Editing a nanobody against a CsbD-like domain-containing protein

The target was a CsbD-like domain-containing protein from Pseudomonadota, possibly just one domain of it. The site combined helix and loop residues from both ends of its chain.

Target sequence: MNWNIAKDHWKQFKGKVKARWDKLTDDELETVAGERDELVGCIQERYGVSRAAAEGQLVEFERKVSRVHH

Starting nanobody (VHH): QVKLQQSGGGLVQPGGSLRLSCAASESNLGDYIWGWYRQAPGNQRELVATITSGGEINYADSVKGRFTISRDNAKNTVYLQMNNLEPGDTAVYYCNLRITFFEDLSVDYWGQGTQVTVSS

Here is the predicted structure of the unmutated complex.
């Protein structure tokens, strides 16, 4: 997944992020602003999980972004 | 941040040929559709050709058999080979890159346009 594309279109993309992690607040999503590392940090804090666990959730989310399996 | 850089175009006599190119500044584009569009003065922008990430190609009826869309995935570049050009092909040509997320969210990038003029 190319996070520069997500960053360019964060207003549309963040709705998909909110759907996956519904505990994230609007303010947290605006702080993330399409930055992958910021999102990992917000998941850790809001869900009380390790960074490795948050990373694992995000990797699974990234796999679902596109139908193309290469 | 993602930008499309167009090249090619110019002035050509009827029956001539031109090749247009369009390169994306980013790789790893995911599920995408490249498109070529054109707009003549006083007209709406119209679709010319598309090629998907899976290699599916479609043409407008007015260009079938004369124009060929192709791509180079290593260069993130789409091409339009235009043969047997006619005065009616005179327009500004735009490349488009449509990227789809989750099968239902689409975003578009547009090139700046390049003039193609077919006249004697």
């Amino acid at each position: 997944m190319n996070w520069n594309i997500a960053k360019d279109h964060w207003k549309q993309f963040k709705g998909k992020v909110k759907a996956r992690w519904d505990k994230l607040t609007d303010d947290e999503l605006e702080t993330v602003a399409g930055e992958r590392d910021e999102l990992v940090g917000c998941i850790q804090e809001r869900y009380g999980v390790s960074r490795a666990a948050a990373e694992g959730q995000l990797v699974e989310f990234e796999r679902k972004v596109s139908r193309v399996h290469h | 941040q993602v930008k499309l850089q167009q090249s090619g175009g110019g002035l050509v006599q009827p029956g001539g040929s031109l090749r247009l190119s369009c390169a994306a500044s980013e790789s790893n584009l995911g599920d995408y559709i490249w498109g070529w569009y054109r707009q003549a003065p006083g007209n709406q922008r119209e679709l010319v050709a598309t090629i998907t990430s899976g290699g599916e190609i479609n043409y407008a009826d007015s260009v079938k058999g004369r124009f060929t869309i192709s791509r180079d995935n290593a260069k993130n570049t789409v091409y339009l080979q235009m043969n047997n050009l006619e005065p009616g092909d005179t327009a500004v040509y735009y490349c488009n890159l449509r990227i789809t997320f989750f099968e239902d969210l689409s975003v578009d990038y547009w090139g700046q346009g390049t003039q193609v003029t077919v006249s004697s």

Numbering runs sequentially along each chain, without an antibody scheme. All structures and binding effects here were computed rather than measured, and may be mistaken.

At the start, the nanobody's CDR1 lay against target M1, N2, N4 and S66, and its first two framework residues hydrogen-bonded to target D8. CDR3 covered the nonpolar target residues I5, F13, F61 and V65, along with polar neighbours including H9, Q12 and K16. A script chose the edits, and each round was built on and compared with the best design so far, called the current lead.

Round 1 made F101V and Y109F in CDR3, and predicted binding was reduced. Binder F101 had rested on target I5, F13 and V65, while binder Y109 hydrogen-bonded to target D8 and H9. Valine has less reach, and phenylalanine lacks tyrosine's hydroxyl. Either could have mattered, but the variant could not be placed reliably on the target.

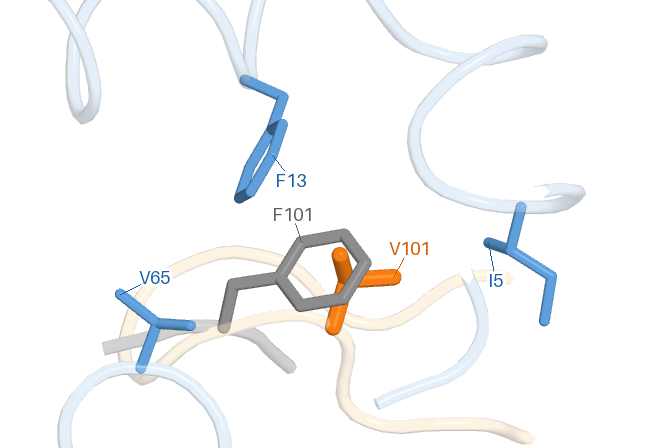
F101V beside target I5, F13 and V65, with the old side chain gray, the new one orange and target residues blue. Dashes in these pictures mark polar contacts in a single prediction; the text follows the consensus of the predictions, so the two can differ.

Round 2 combined T100R and L105E in CDR3 and was predicted to bind worse. Binder T100 had only grazed target V65, and binder L105 had leaned on target Q12. No trustworthy arrangement emerged. Adding charges near a nonpolar surface may have been costly, since charged groups resist giving up their water.

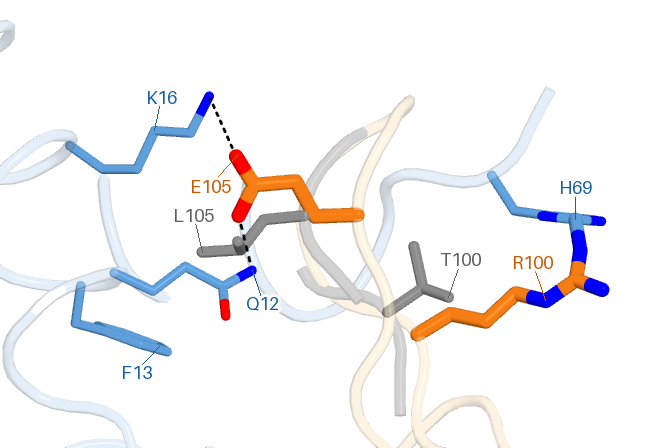
L105E and T100R with target Q12, F13, K16 and H69.

In round 3, D31S in CDR1 with E103D and L105D in CDR3 gave a predicted loss. Binder D31 had made a backbone hydrogen bond to target S66, while binder E103 and L105 touched target R67 and Q12, respectively. The new complex was too uncertain to read. Trading leucine for an acid was again a plausible cause, though not an isolated one.

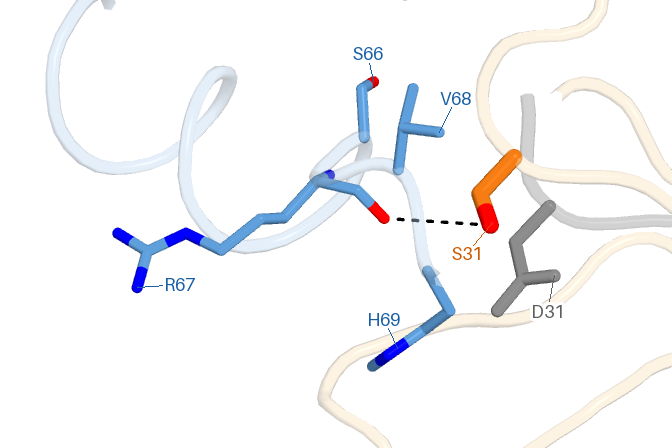
D31S near target S66, R67, V68 and H69.

Round 4 tried I99Y and L105N in CDR3, leaving the nanobody less likely to bind, by the model. Binder I99 had sat against target I5, where a bulkier tyrosine might not fit. Asparagine also offered less nonpolar surface than the leucine beside target Q12. Without a dependable structure, both explanations remained guesses.

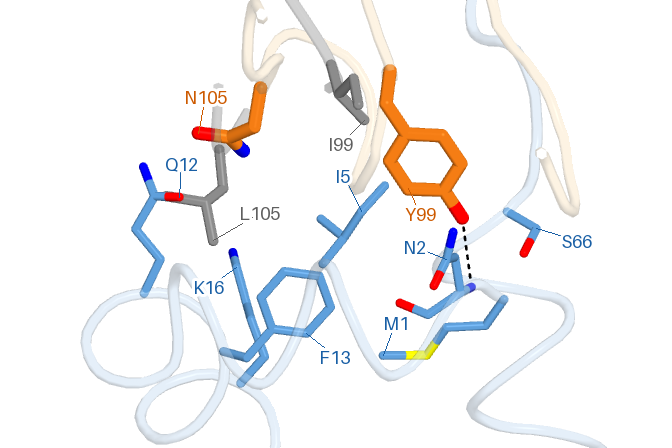
I99Y and L105N with target residues including I5, Q12, F13 and K16.

Round 5 paired E56S in CDR2 with E103D in CDR3, and predicted binding was essentially unchanged. Binder position 56 had no lasting contact before or after. The shorter acid at 103 gave up packing against target R67 and only brushed target H69, suggesting that the R67 contact was dispensable. The starting design remained the current lead.

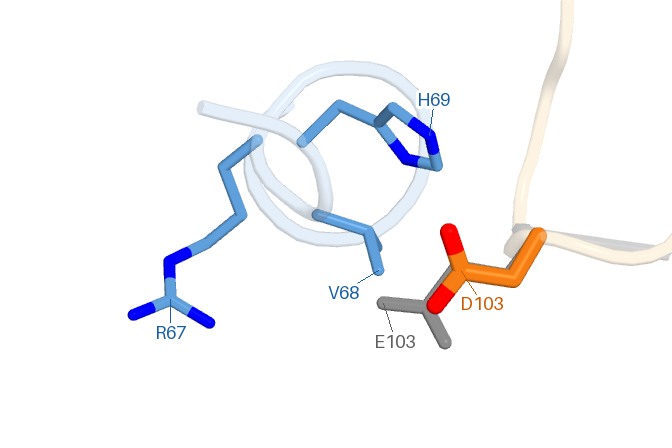
E103D alongside target R67, V68 and H69.

Round 6 introduced D31I in CDR1 and F101M in CDR3, and predicted binding improved. Binder position 31 exchanged its backbone hydrogen bond to target S66 for packing against target S66 and V68. Binder M101 kept the contacts with target I5, F13 and V65, reached target A6, and formed a backbone-to-backbone hydrogen bond with target S66. Nearby, binder L105 picked up target F13, while binder F102 lost its backbone bond to target V65.

Flexible methionine may have fitted the nonpolar patch better than a rigid ring, and isoleucine may have added useful packing, but their shares could not be separated. Both edits were carried forward in the current lead.

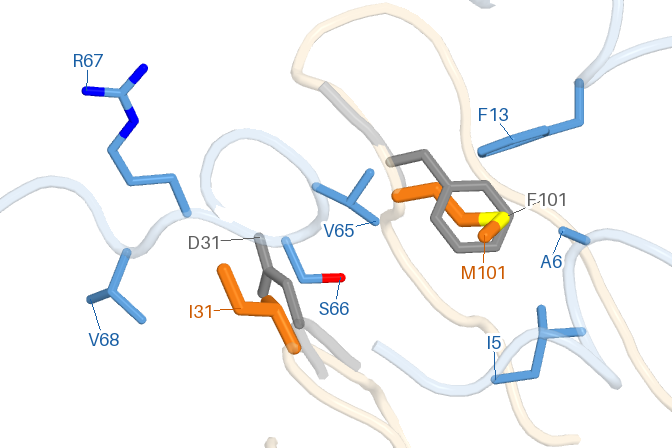
F101M and D31I with target I5, A6, F13, V65, S66 and V68.

Round 7 made D104S and V107S in CDR3, with a large predicted loss. Binder D104 had formed a salt bridge with target K16, and binder V107 had lain against target H9. Serine supplies neither the charge nor the branched nonpolar surface, which may explain why no convincing complex was found.

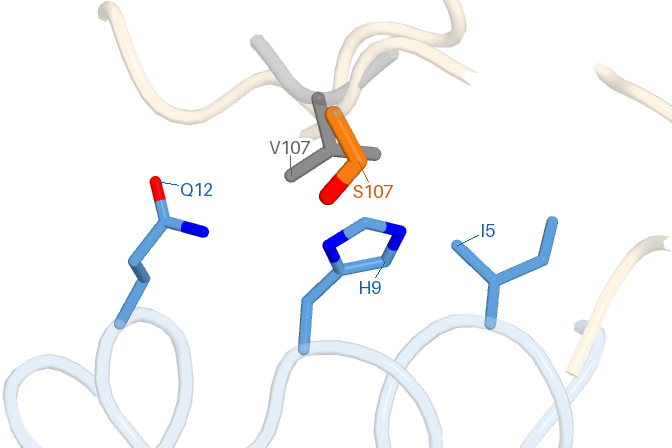
V107S, with the variant laid onto the earlier design's pose, near target I5, H9 and Q12.

In round 8, L29G in CDR1 and D104E in CDR3 sharply reduced predicted binding. Binder L29 had made only glancing contact with target I5, but glycine could have loosened its loop. Glutamate kept the charge that had paired with target K16, though its extra length may have spoiled the geometry. The variant's placement was too doubtful to check either idea.

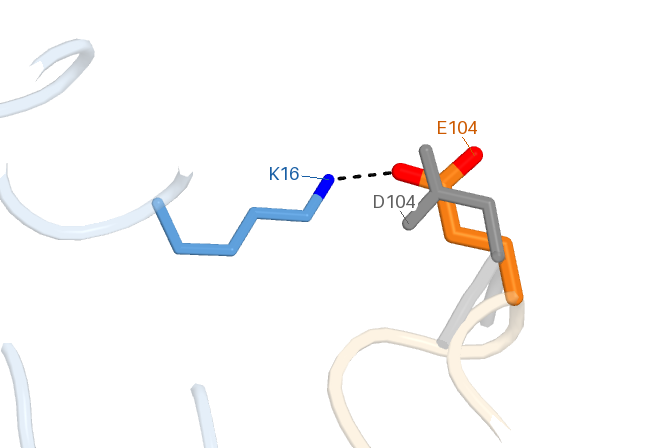
D104E next to target K16.

Round 9 brought L105H and Y109L into CDR3 and was predicted to bind much worse. In the current lead, binder L105 touched target Q12, F13 and K16, while binder Y109 both packed against and hydrogen-bonded to target D8 and H9. Histidine put a polar ring at the first position, and leucine removed the ring and hydroxyl at the second. Either could have hurt, and no reliable new contacts were available.

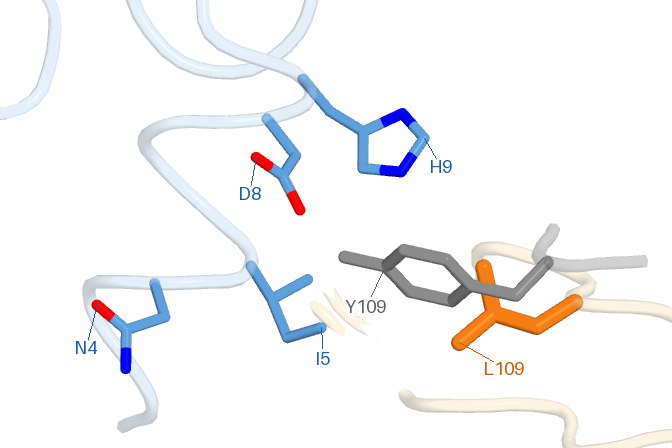
Y109L among target N4, I5, D8 and H9.

Round 10 tested M101Y and L105Y in CDR3, and the result was a predicted loss. The nanobody settled into a different pose. Binder Y101 touched target I5 and H9, without methionine's contacts to target A6, F13, V65 and S66. Binder Y105 met target H9 and Q12, losing leucine's reach to target F13 and K16. Perhaps the larger rings could not both be accommodated around target F13.

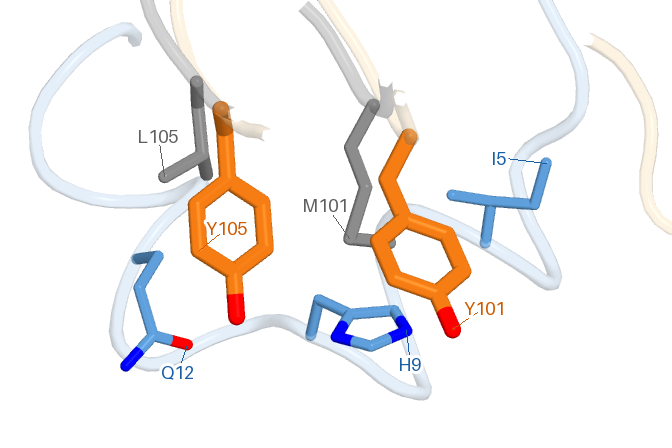
M101Y and L105Y, with the old binder laid onto the new pose, beside target I5, H9 and Q12.

Round 11 joined S27R in CDR1 to F102S and Y109R in CDR3, and binding became far less likely, by the model. Binder S27 had made a backbone hydrogen bond to target N2. Binder F102 had spanned target F13, K16, F61 and V65, and binder Y109 had engaged target D8 and H9. Removing both aromatic rings probably cost considerable packing, although the model gave no clear complex to inspect.

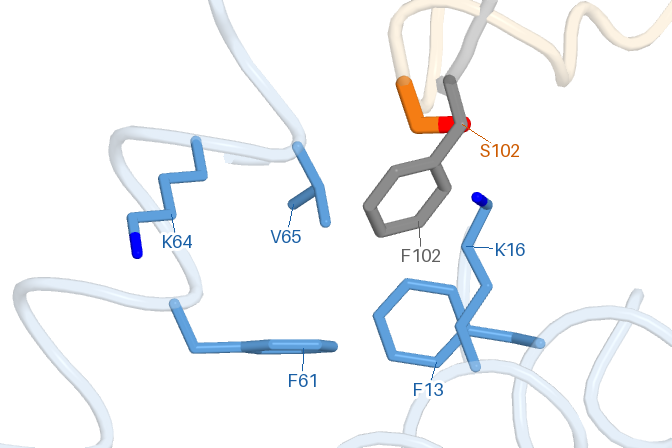
F102S with target F13, K16, F61, K64 and V65.

Round 12 made E26D in CDR1 with E103D and L105M in CDR3, for a predicted gain. In the current lead, binder E26 had hydrogen-bonded to and rested on target N4, whereas D26 bonded to both target N2 and N4. Binder position 103 went from no stable contact to light touches on target R67 and H69. Binder M105 kept target Q12 and F13 but lost K16. Meanwhile, binder F102 regained target K64 and its backbone bond with target V65, as binder M101 let go of target A6 and S66.

The shorter acid at 26 may have suited the two target asparagines, but no single edit could claim the result. All three entered the current lead.

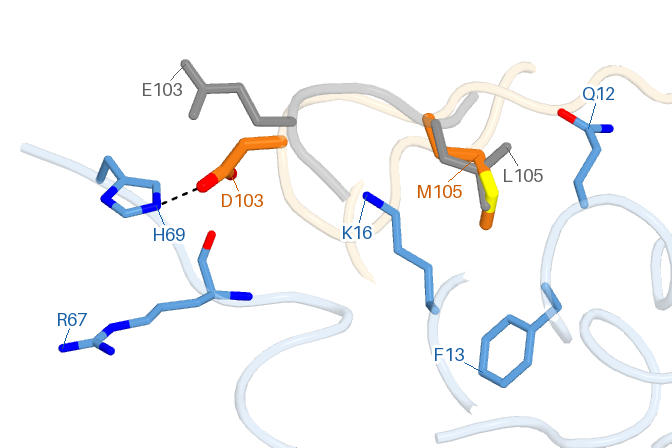
L105M and E103D with target Q12, F13, K16, R67 and H69.

Round 13 applied M105L and S106T in CDR3 and was predicted to bind better. The restored leucine held target Q12 and F13 and recovered target K16. Binder position 106 only skimmed target Q12 as either serine or threonine. The contacts pointed toward leucine fitting more snugly than methionine, though threonine could also have steadied the loop. This variant became the current lead.

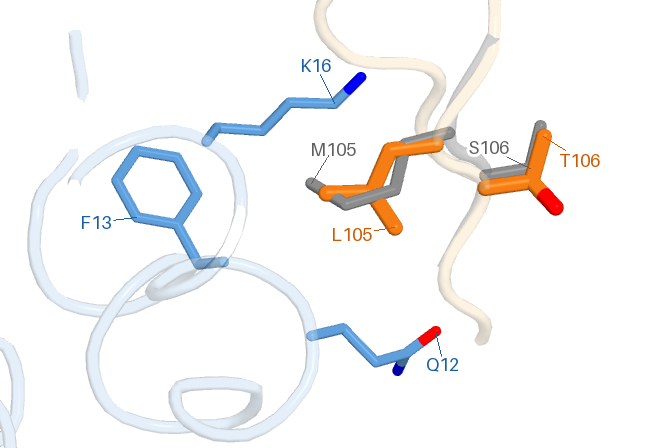
M105L and S106T beside target Q12, F13 and K16.

In round 14, L29Y in CDR1 and D108E in CDR3 reduced predicted binding. Binder position 29 shifted its faint contacts from target N2 and I5 to target I5 and S66, and either acid at 108 just grazed target H9. Binder I31 lost its packing against target S66, so the tyrosine may have disturbed CDR1. Otherwise the contacts explained little.

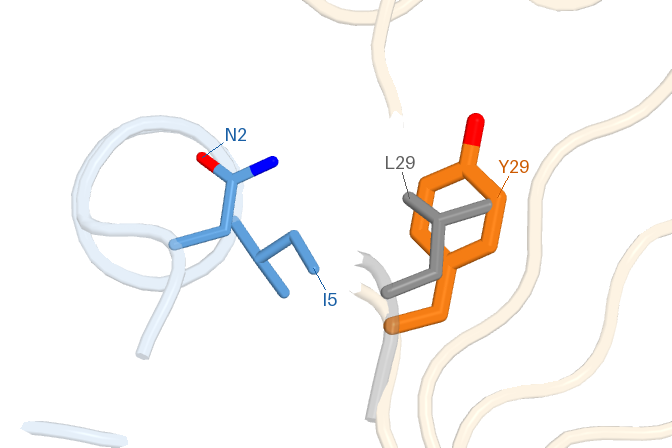
L29Y near target N2 and I5.

Round 15 paired D26E in CDR1 with L105T in CDR3, and the predicted loss was large. The first edit lengthened the acid that had bonded to target N2 and N4. The second put a smaller, more polar residue where leucine had spanned target Q12, F13 and K16. No credible pose resulted. Earlier leads had accommodated glutamate at 26, making threonine the likelier cause, though that was only an inference.

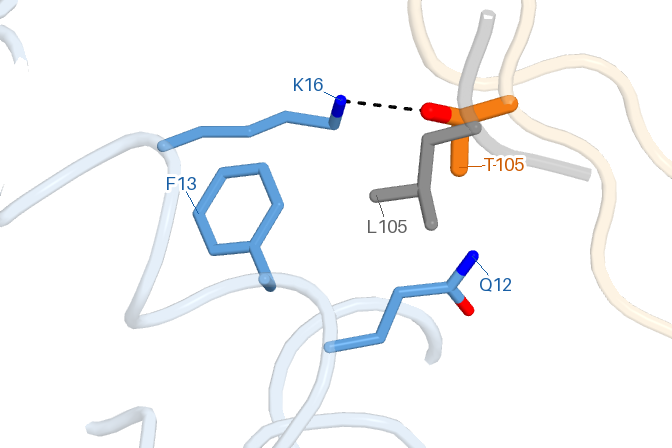
L105T with target Q12, F13 and K16.

Round 16 tried S27N in CDR1 and T106K in CDR3, and predicted binding stayed about level. Binder N27 kept the backbone hydrogen bond to target N2, a kind of contact that need not depend on the side chain. Binder K106 lost only a marginal touch on target Q12. Neither edit was kept.

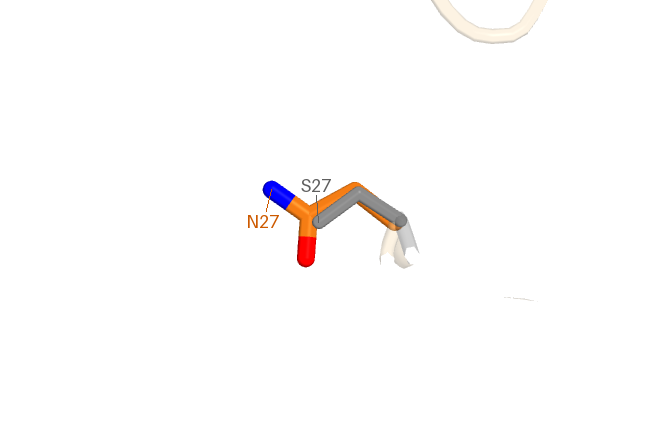
S27N, with no target residue close enough to be drawn.

Round 17 made D108L and Y109F in CDR3, and predicted binding fell steeply. Binder D108 had hardly touched target H9, whereas binder Y109 had packing and hydrogen bonds with target D8 and H9. As in round 1, the phenylalanine variant could not be positioned with confidence. That suggested the hydroxyl mattered, although replacing the neighbouring acid with leucine might also have altered the loop.

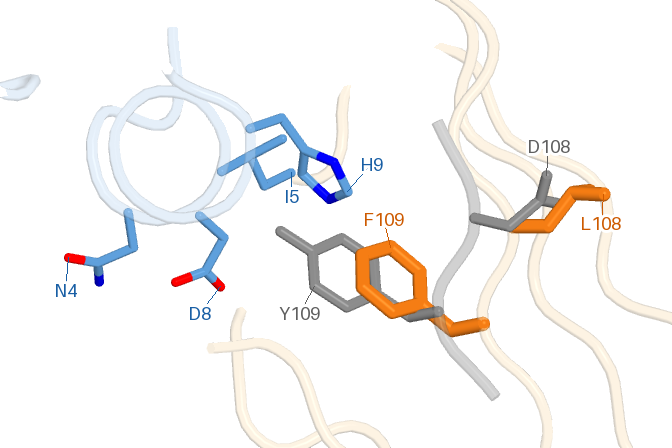
Y109F and D108L near target N4, I5, D8 and H9.

Round 18 combined S27G in CDR1 with F102R in CDR3 and was predicted to bind far worse. Binder S27 had a backbone bond to target N2, and binder F102 had nestled among target F13, K16, F61, K64 and V65. Arginine would bring positive charge to a nonpolar patch flanked by lysines, and glycine could make CDR1 floppier. No reliable structure was available to distinguish those effects.

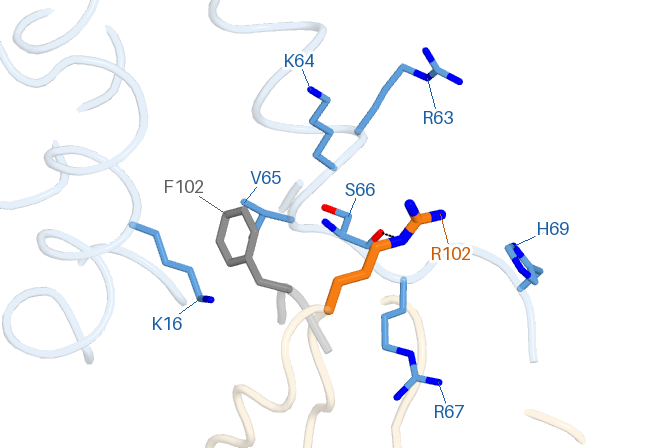
F102R with target residues including K16, K64, V65 and R67.

The best design overall came from round 13. It carried E26D, D31I, F101M, E103D and S106T and was predicted to bind far better than the start, with moderate confidence in the modelled interface.

Final nanobody: QVKLQQSGGGLVQPGGSLRLSCAASDSNLGIYIWGWYRQAPGNQRELVATITSGGEINYADSVKGRFTISRDNAKNTVYLQMNNLEPGDTAVYYCNLRITMFDDLTVDYWGQGTQVTVSS

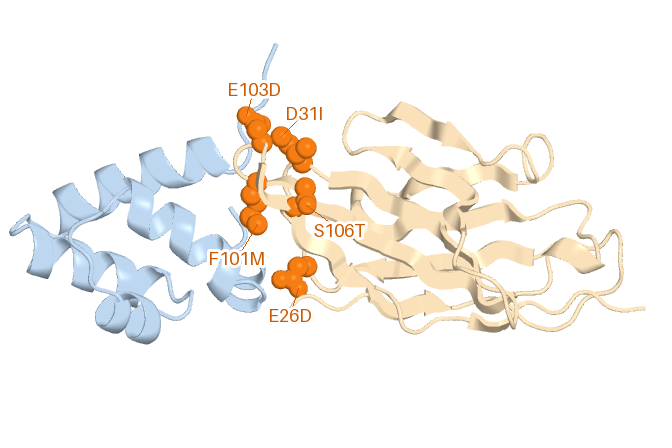
The whole final complex, with the target pale blue, the binder pale orange and side chains that differ from the start as orange spheres.

For this target, the predictions favored a nonpolar CDR3 core. Binder I99 lay on target I5, binder M101 bridged target I5, F13 and V65, and binder F102 set its ring among target F13, F61, V65 and the flanking lysines. At binder position 105, leucine was favored against target Q12, F13 and K16, with methionine tolerated.

Around that core, the predictions favored specific polar partners: binder D104 for target K16, binder Y109 for target D8 and H9, and binder D26 for target N2 and N4. Binder I31 and V107 added packing on target S66 and H9, respectively, while binder positions 56, 103 and 106 accepted the substitutions tried.

Since edits always came in groups, the cautions are inferences. The predictions disfavored designs with polar, charged or aromatic residues at binder position 105, valine or tyrosine at 101, or tyrosine at 99. They also went against every design that replaced binder L29, F102, D104, V107, D108 or Y109, even where the swap looked conservative.